# Fitting a nanobody to a thioredoxin surface

How does a binder grip a surface where greasy side chains lie among charges and exposed backbone? Covering the greasy parts is favorable, but polar groups stripped of water need new partners. That was the problem posed by this target, a thiol-disulfide isomerase or thioredoxin from Pseudomonadota. All structures and binding effects described here were computed, and none was measured in a laboratory.

Target sequence: MFRLLAALALIVSAHLASAAEPSADFTLASNKGDNLRLAEQRGDVIMLNFWASWCGPCRKEMPLLDELNARYAAAGFQVWGVNVDAERADAEKMLGKIPVDFPILFDSAGNVSKLYGIDAMPSSVFIDRDGNVRQIHRGYRDGDEAAYKKIIKELIRE

Starting nanobody: EVQLVESGGGVVQPGRSLRLSCAASGFAFDFFFMHWVRQAPGKGLEWIGNIFGYEKINYNPSLKSLVTISRDDSTNTLYLQMNSLRAEDTAIYYCARGRFGPSLSDRNLGSWGKGTLVTVSS

Structure prediction before any mutation:
């Protein structure tokens, strides 16, 4: 009785080239009057900043994000503050104390933070002009502005 | 490498209290939600609660009268205080680093400790 021999001739070490990591699309209500959709922002560099009113480090970085948003706006850079408070009123109370000019989007149901696998607060997601995720920065400490500027400058020059 | 090491388990009498610890290393502990989960013999995983910072604490409603979660960011340590223990609280207790918010419908907690056994017995 003849049996087929399965020969494993080769262990292939596949060097998977990093495929572009497309950003997951979403639409959220914003404090700018209209809903905002991520996929409509191709051509711009987008920094998604996931934040909450109960997050001390989030509050600490908000003025720095506002400065970055203004500094690089002419080069097609935007900050989008994705708020994850269950109650929009809690976010608005904090924004009254620390006003910013960049759009705030309300993820009160938590669907977008779940879609992006957010496990640290704050979290910043840097999205290039083609809509691909290029870097994720978990948390915020004094000095992290330099890391933000580095990735922003890299992406706006492409 | 993320490491989570639970301790403080053992045999305790019903009605007594016990405090579990979870030593965390290999990540910036203060930026993450930390979770407690338990598994009784022959049962599925039961989420106990989570904590972010010192004041954002969520509990499984069925357990909240039994437990208090706390943390010390200066020592990278997560705590579970359990009071008025009963035989049904016998379980392996795990700490985990997981996704933002409660994961009651999401079983994909990222990093887990090996657990510490608590036996509540007369």
């Amino acid at each position: 009785m003849f049996r087929l021999l399965a020969a494993l001739a080769l262990i292939v070490s596949a060097h998977l080239a990093s495929a572009a990591e497309p950003s997951a699309d979403f639409t959220l209500a914003s404090n700018k009057g209209d809903n905002l959709r991520l996929a409509e922002q191709r051509g711009d560099v987008i920094m998604l900043n996931f934040w909450a009113s109960w997050c001390g480090p989030c509050r600490k970085e908000m003025p720095l994000l506002d400065e970055l948003n203004a500094r690089y706006a002419a080069a097609g850079f935007q900050v989008w503050g994705v708020n994850v408070d269950a109650e929009r009123a809690d976010a608005e109370k904090m924004l009254g104390k620390i006003p910013v000019d960049f759009p705030i989007l309300f993820d009160s149901a938590g669907n977008v933070s779940k879609l992006y696998g957010i496990d640290a607060m704050p979290s910043s997601v840097f999205i290039d002009r083609d809509g691909n995720v290029r870097q994720i920065h978990r948390g915020y400490r004094d000095g992290d502005e330099a890391a933000y500027k580095k990735i922003i400058k890299e992406l706006i020059r492409e | 490498e993320v490491q989570l090491v639970e301790s403080g388990g053992g045999v305790v009498q019903p009605g007594r209290s016990l405090r579990l610890s979870c030593a965390a290393s290999g990540f910036a502990f203060d930026f993450f939600f930390m979770h407690w989960v338990r598994q009784a013999p022959g049962k599925g995983l039961e989420w106990i609660g989570n904590i972010f910072g010192y004041e954002k604490i969520n509990y499984n409603p069925s357990l909240k009268s039994l437990v208090t979660i706390s943390r010390d960011d200066s020592t990278n340590t997560l705590y579970l205080q359990m009071n008025s223990l009963r035989a049904e609280d016998t379980a392996i207790y795990y700490c985990a680093r997981g996704r933002f918010g409660p994961s009651l419908s999401d079983r994909n907690l990222g990093s887990w400790g090996k657990g510490t056994l608590v036996t509540v017995s007369s």

Residues are numbered sequentially along each chain, without an antibody numbering scheme.

## CDR2 and the target backbone

The first design carried F52Y. The binder's Phe52 lay against target Trp54, Cys55 and Met121. Predicted affinity was higher, making this the best design so far. Tyr52 kept those contacts and added a hydrogen bond to the Met121 backbone, so its hydroxyl probably satisfied a polar group that phenylalanine could only cover.

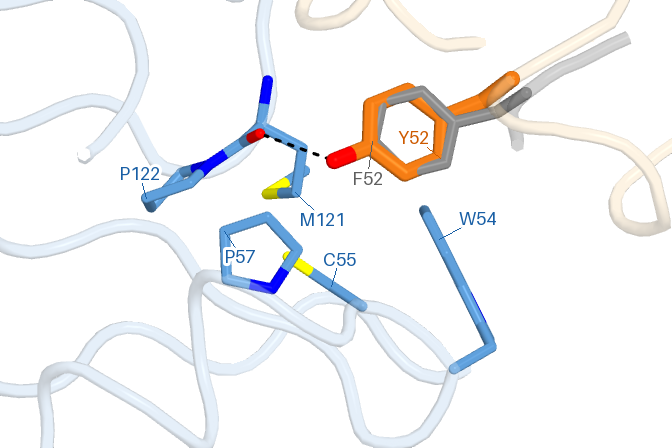
F52Y near target Trp54, Cys55 and Met121, with the old side chain gray, the new one orange and target residues blue. These views use one predicted model apiece and draw its polar contacts as dashes; a bond that most other predictions lack is treated as absent in the text.

## CDR1 and its neighbors

Next came D30E/F32Y/D106E. The binder's Asp30 and Asp106 formed salt bridges with target Arg141 and Lys114, respectively, while Phe32 touched target Asp119, Ala120 and Arg138. The design came out ahead in the prediction, and all three substitutions were kept. Glu30 preserved its bridge, but Tyr32 lost Arg138 and Glu106 had no steady partner. Although the binder's Phe31 gained target Pro57, two backbone hydrogen bonds disappeared, so the contacts did not readily explain the gain.

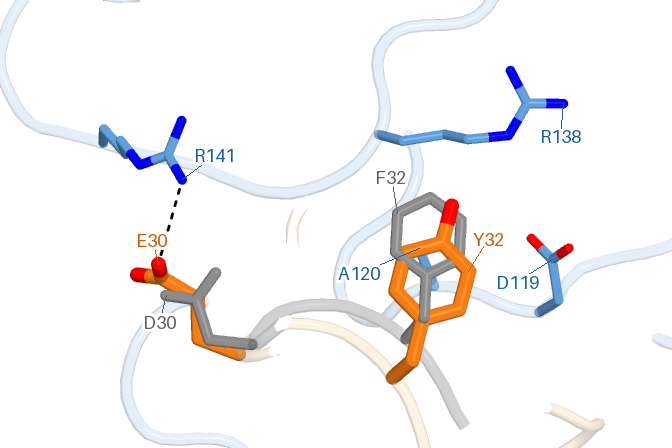
F32Y and D30E beside target Asp119, Ala120, Arg138 and Arg141.

Y32F/Y54D/K56Y changed Tyr32, which rested on target Asp119 and Ala120; the binder's Tyr54, which had no steady contact; and Lys56, which touched target Trp54. The result was a predicted gain, and this became the best design so far. Phe32 and Tyr56 kept their positions' partners, Asp54 stayed free, and the binder's Phe100 recovered a backbone hydrogen bond with target Ile118. A ring may suit the tryptophan better than lysine does, though that change was not isolated.

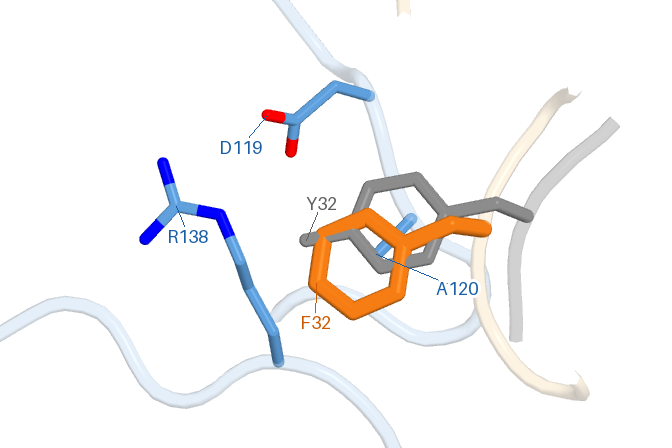
Y32F with target Asp119, Ala120 and Arg138.

In F31S/Y52M/G98E, the outgoing Phe31 touched target Pro57, Gly139, Tyr140 and Arg141 and shared a backbone hydrogen bond with Met121. Tyr52 also bonded to that methionine, and Gly98 only grazed target Asp119. Predicted affinity was far lower. No reliable pose emerged, leaving no new contacts to interpret. Removing two interface rings was a plausible cause, as was placing an acid near Asp119.

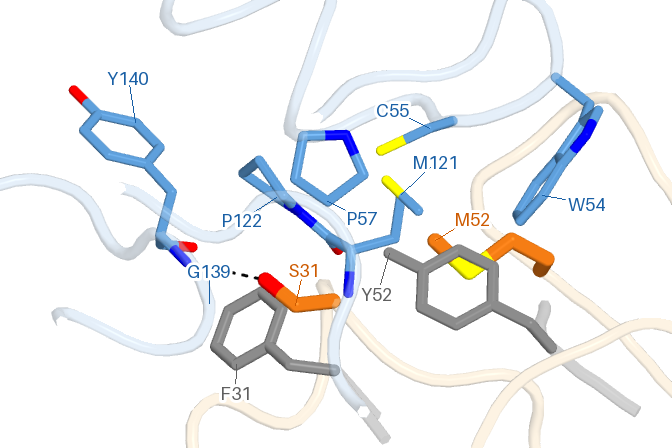
F31S and Y52M with target Trp54, Pro57, Met121 and Tyr140.

F33I/Y56I/G98K replaced two binder rings resting on target Trp54, along with the glycine near target Asp119. It came out far behind in the prediction. Neither isoleucine held the tryptophan, although Ile33 made a backbone hydrogen bond with Asp119, which Lys98 merely brushed. Shorter, branched side chains probably covered the broad indole ring poorly.

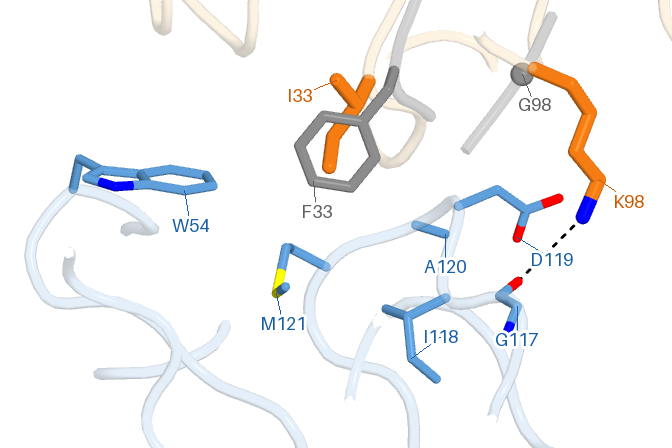
F33I and G98K near target Trp54, Ile118 and Asp119.

F32N altered only the ring lying against target Asp119 and Ala120. It was predicted to weaken binding greatly. Asn32 hydrogen-bonded to the Asp119 backbone, while the binder's Phe100 lost its contact with target Val84 and its bond to Ile118. A small polar group apparently could not replace the ring's packing, which may also have helped seat CDR3.

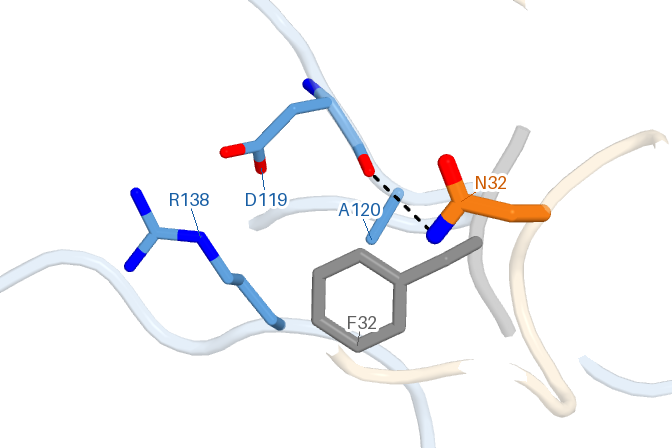
F32N beside target Asp119, Ala120 and Arg138.

## Around target Asp119 and Arg141

F33N/E55F/R97K involved Phe33 on target Trp54, Glu55 with no steady partner, and Arg97 at the fringe of target Asp119. A large predicted loss followed. Lys97 formed a salt bridge with Asp119 and Asn33 bonded to its backbone, but position 33 no longer touched the tryptophan. The polar contacts seemingly did not make up for the lost aromatic packing.

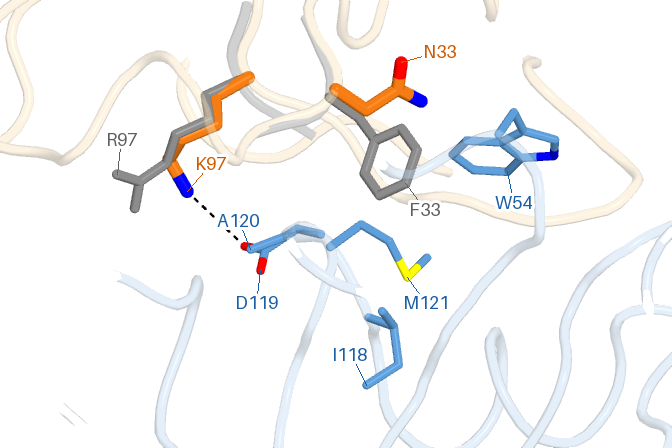
F33N and R97K with target Trp54, Asp119 and Met121.

Y56V/R97K/F100D changed the same arginine, the tyrosine on target Trp54, and Phe100, which touched target Trp54, Val84 and Ile118. Predicted affinity was much lower. Val56 still reached the tryptophan and Lys97 again paired with target Asp119, but Asp100 touched only target Lys114 and lost the backbone bond to Ile118. Burying a carboxylate is costly, which probably drove it out of this hydrophobic patch.

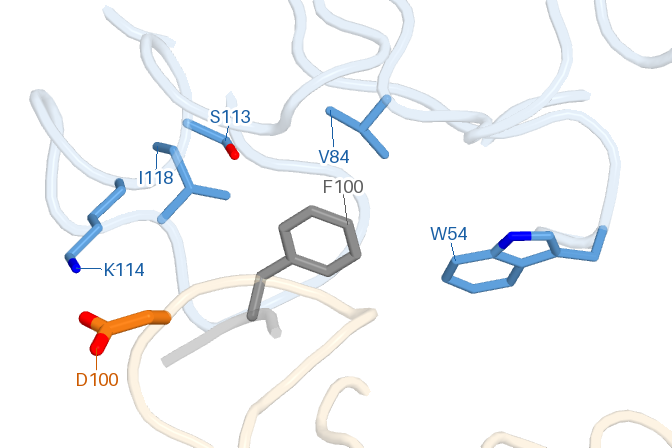
F100D with target Trp54, Val84, Lys114 and Ile118.

E30A/F31I/E55D replaced the glutamate paired with target Arg141, the ring spanning target Pro57 and Gly139 to Arg141, and the unengaged Glu55. This design fell far behind in the prediction. Ala30 and Asp55 had no steady contacts. Ile31 kept the backbone bond to target Met121 but lay against Ala120, Arg138 and Gly139. The altered fit, the missing salt bridge or both could have been responsible.

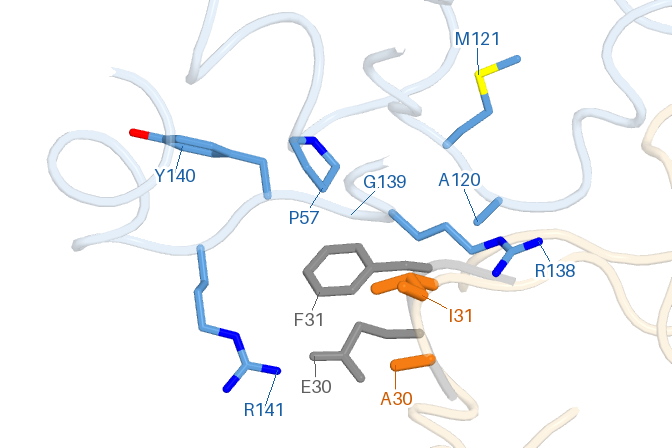
F31I and E30A near target Pro57, Gly139, Tyr140 and Arg141.

## The patch around target Met121

Y52F/I57T removed the hydroxyl bonded to target Met121 and changed the binder's Ile57, which had no lasting contact. Predicted affinity was lower. Phe52 retained the ring's contacts without the hydrogen bond, and Thr57 remained unengaged. This mirrored the first design and again suggested that the hydroxyl was useful.

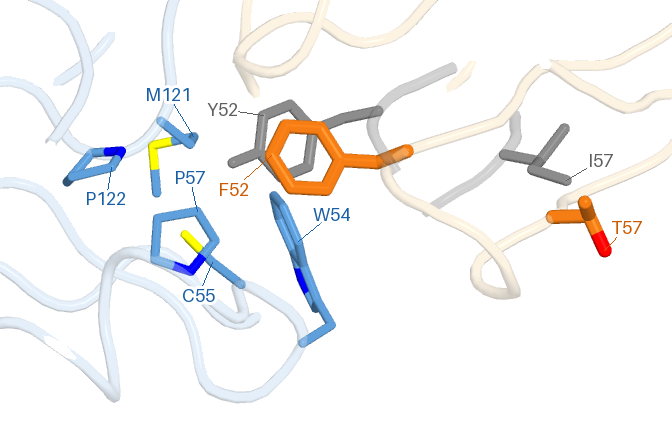
Y52F and I57T with target Trp54, Cys55 and Met121.

Y52F/Y56K/F100L removed that same hydroxyl, the ring on target Trp54, and the ring touching target Trp54, Val84 and Ile118. Predicted affinity was about level with the best design so far, which stayed in place. Phe52 again lacked its hydrogen bond, and Lys56 touched the tryptophan. Leu100 contacted target Val84, Ser113, Ile118 and Met121 and kept the backbone bond. Leucine appeared to suit the patch and may have offset losses elsewhere.

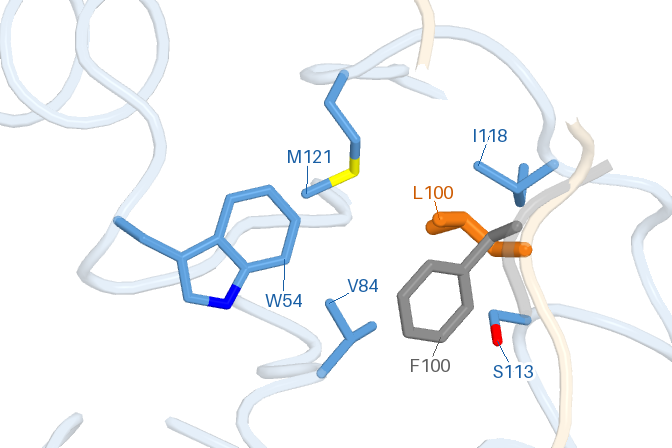
F100L among target Trp54, Val84, Ser113, Ile118 and Met121.

## The edge of CDR3

S103D/N108D put acids at two binder positions that lacked steady target contacts. The pair was predicted to strengthen binding and was carried forward. Asp103 formed a salt bridge with target Lys114, while Asp108 stayed unengaged. The bridge was the likelier contributor, perhaps also easing repulsion from the binder's Arg99, now close to that lysine, but neither substitution was tested alone.

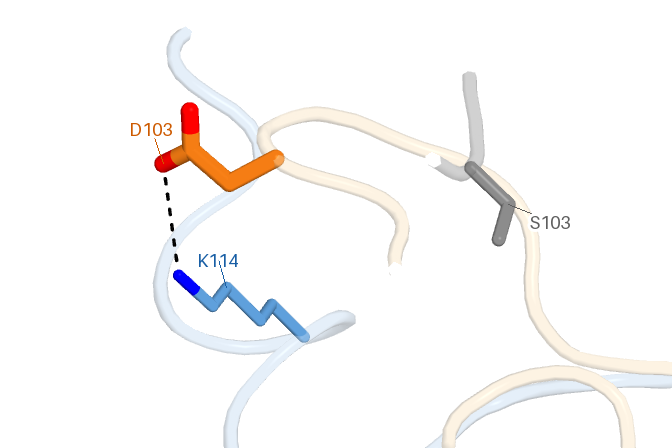
S103D beside target Lys114, with the old binder laid onto the new pose.

## The CDR1 rings

F32Y, this time alone, added a hydroxyl to the ring touching target Asp119, Ala120 and Arg138. Predicted affinity was essentially unchanged, and Phe32 was retained. Tyr32 touched the same residues. Set beside F32N, this suggested that the ring mattered here and the hydroxyl added little.

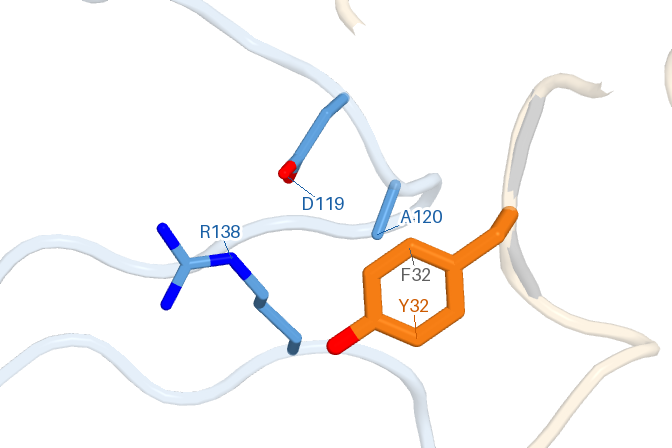
F32Y with target Asp119, Ala120 and Arg138.

F31M/F33M/F100Q exchanged three binder rings. Phe31 lay by target Pro57 and Tyr140, Phe33 now spanned target Trp54 and Asp119 to Met121, and Phe100 touched target Val84, Ser113, Ile118 and Met121. The predicted loss was large, and the binder could not be placed with confidence. Flexible chains may have been poor substitutes for rigid rings, though no contacts were available to support that.

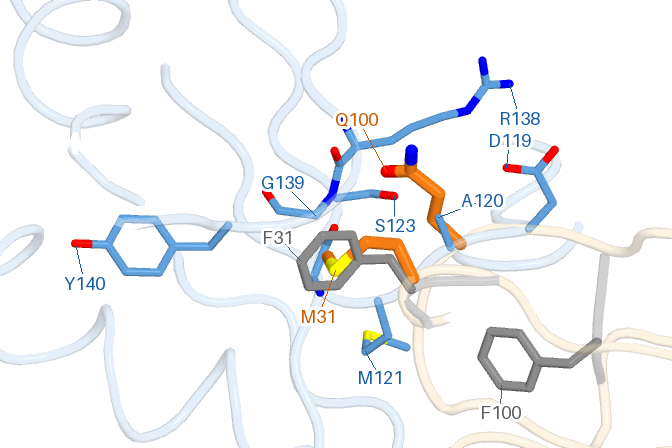
F31M and F100Q near target Asp119, Met121 and Tyr140, with the variant laid onto the earlier design's pose.

F31Y/F33K/F100Y started from those same rings and contacts. Predicted affinity dropped steeply. Tyr31 gained a hydrogen bond to the backbone of target Tyr140 but lost Arg141, Tyr100 stayed against target Ile118 and Met121, and Lys33 had no steady contact. Losing Phe33 was the most evident explanation, although either tyrosine could have contributed.

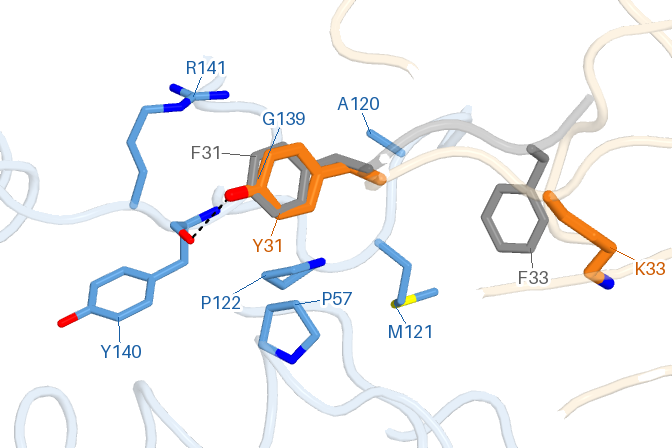
F31Y and F33K with target Pro57, Met121, Tyr140 and Arg141.

## The whole interface

The best design overall was the one that added S103D/N108D, and its predicted affinity was far higher than the starting nanobody's. It carried D30E/F52Y/Y54D/K56Y/S103D/D106E/N108D, with position 32 back at phenylalanine, and its interface was modelled with confidence.

Final nanobody: EVQLVESGGGVVQPGRSLRLSCAASGFAFEFFFMHWVRQAPGKGLEWIGNIYGDEYINYNPSLKSLVTISRDDSTNTLYLQMNSLRAEDTAIYYCARGRFGPDLSERDLGSWGKGTLVTVSS

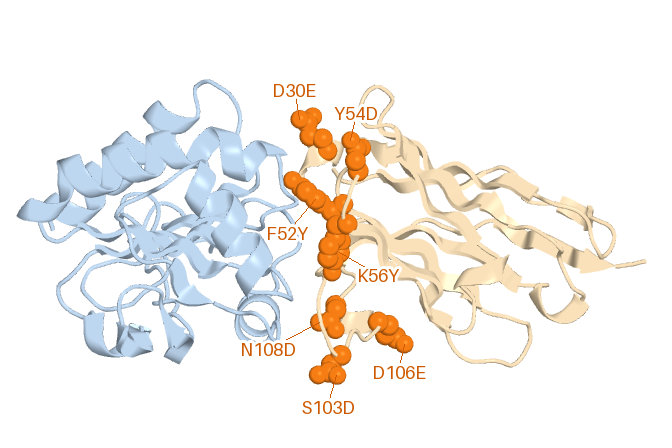
The final complex, with the target pale blue, the binder pale orange and side chains that differ from the start as orange spheres.

The predictions favored a hydrophobic core secured by hydrogen bonds to the target's backbone. In CDR1, that meant Phe31 against target Pro57 and Gly139 to Arg141, phenylalanine or tyrosine at 32 over target Asp119 and Ala120, and Phe33 against target Trp54. In CDR2, they favored Tyr52 for its bond to target Met121, with weaker evidence for a ring at 56. In CDR3, they favored phenylalanine, or possibly leucine, at 100 beside target Val84 and Ile118, and probably an acid at 103 facing target Lys114.

The changes to avoid were small polar or charged residues in place of the rings at binder positions 31, 32, 33 and 100, and isoleucine or methionine at 31 or 33, although only position 32 among these was tested alone. New polar contacts accompanied predicted gains when the core stayed intact, but did not rescue designs that gave up its packing.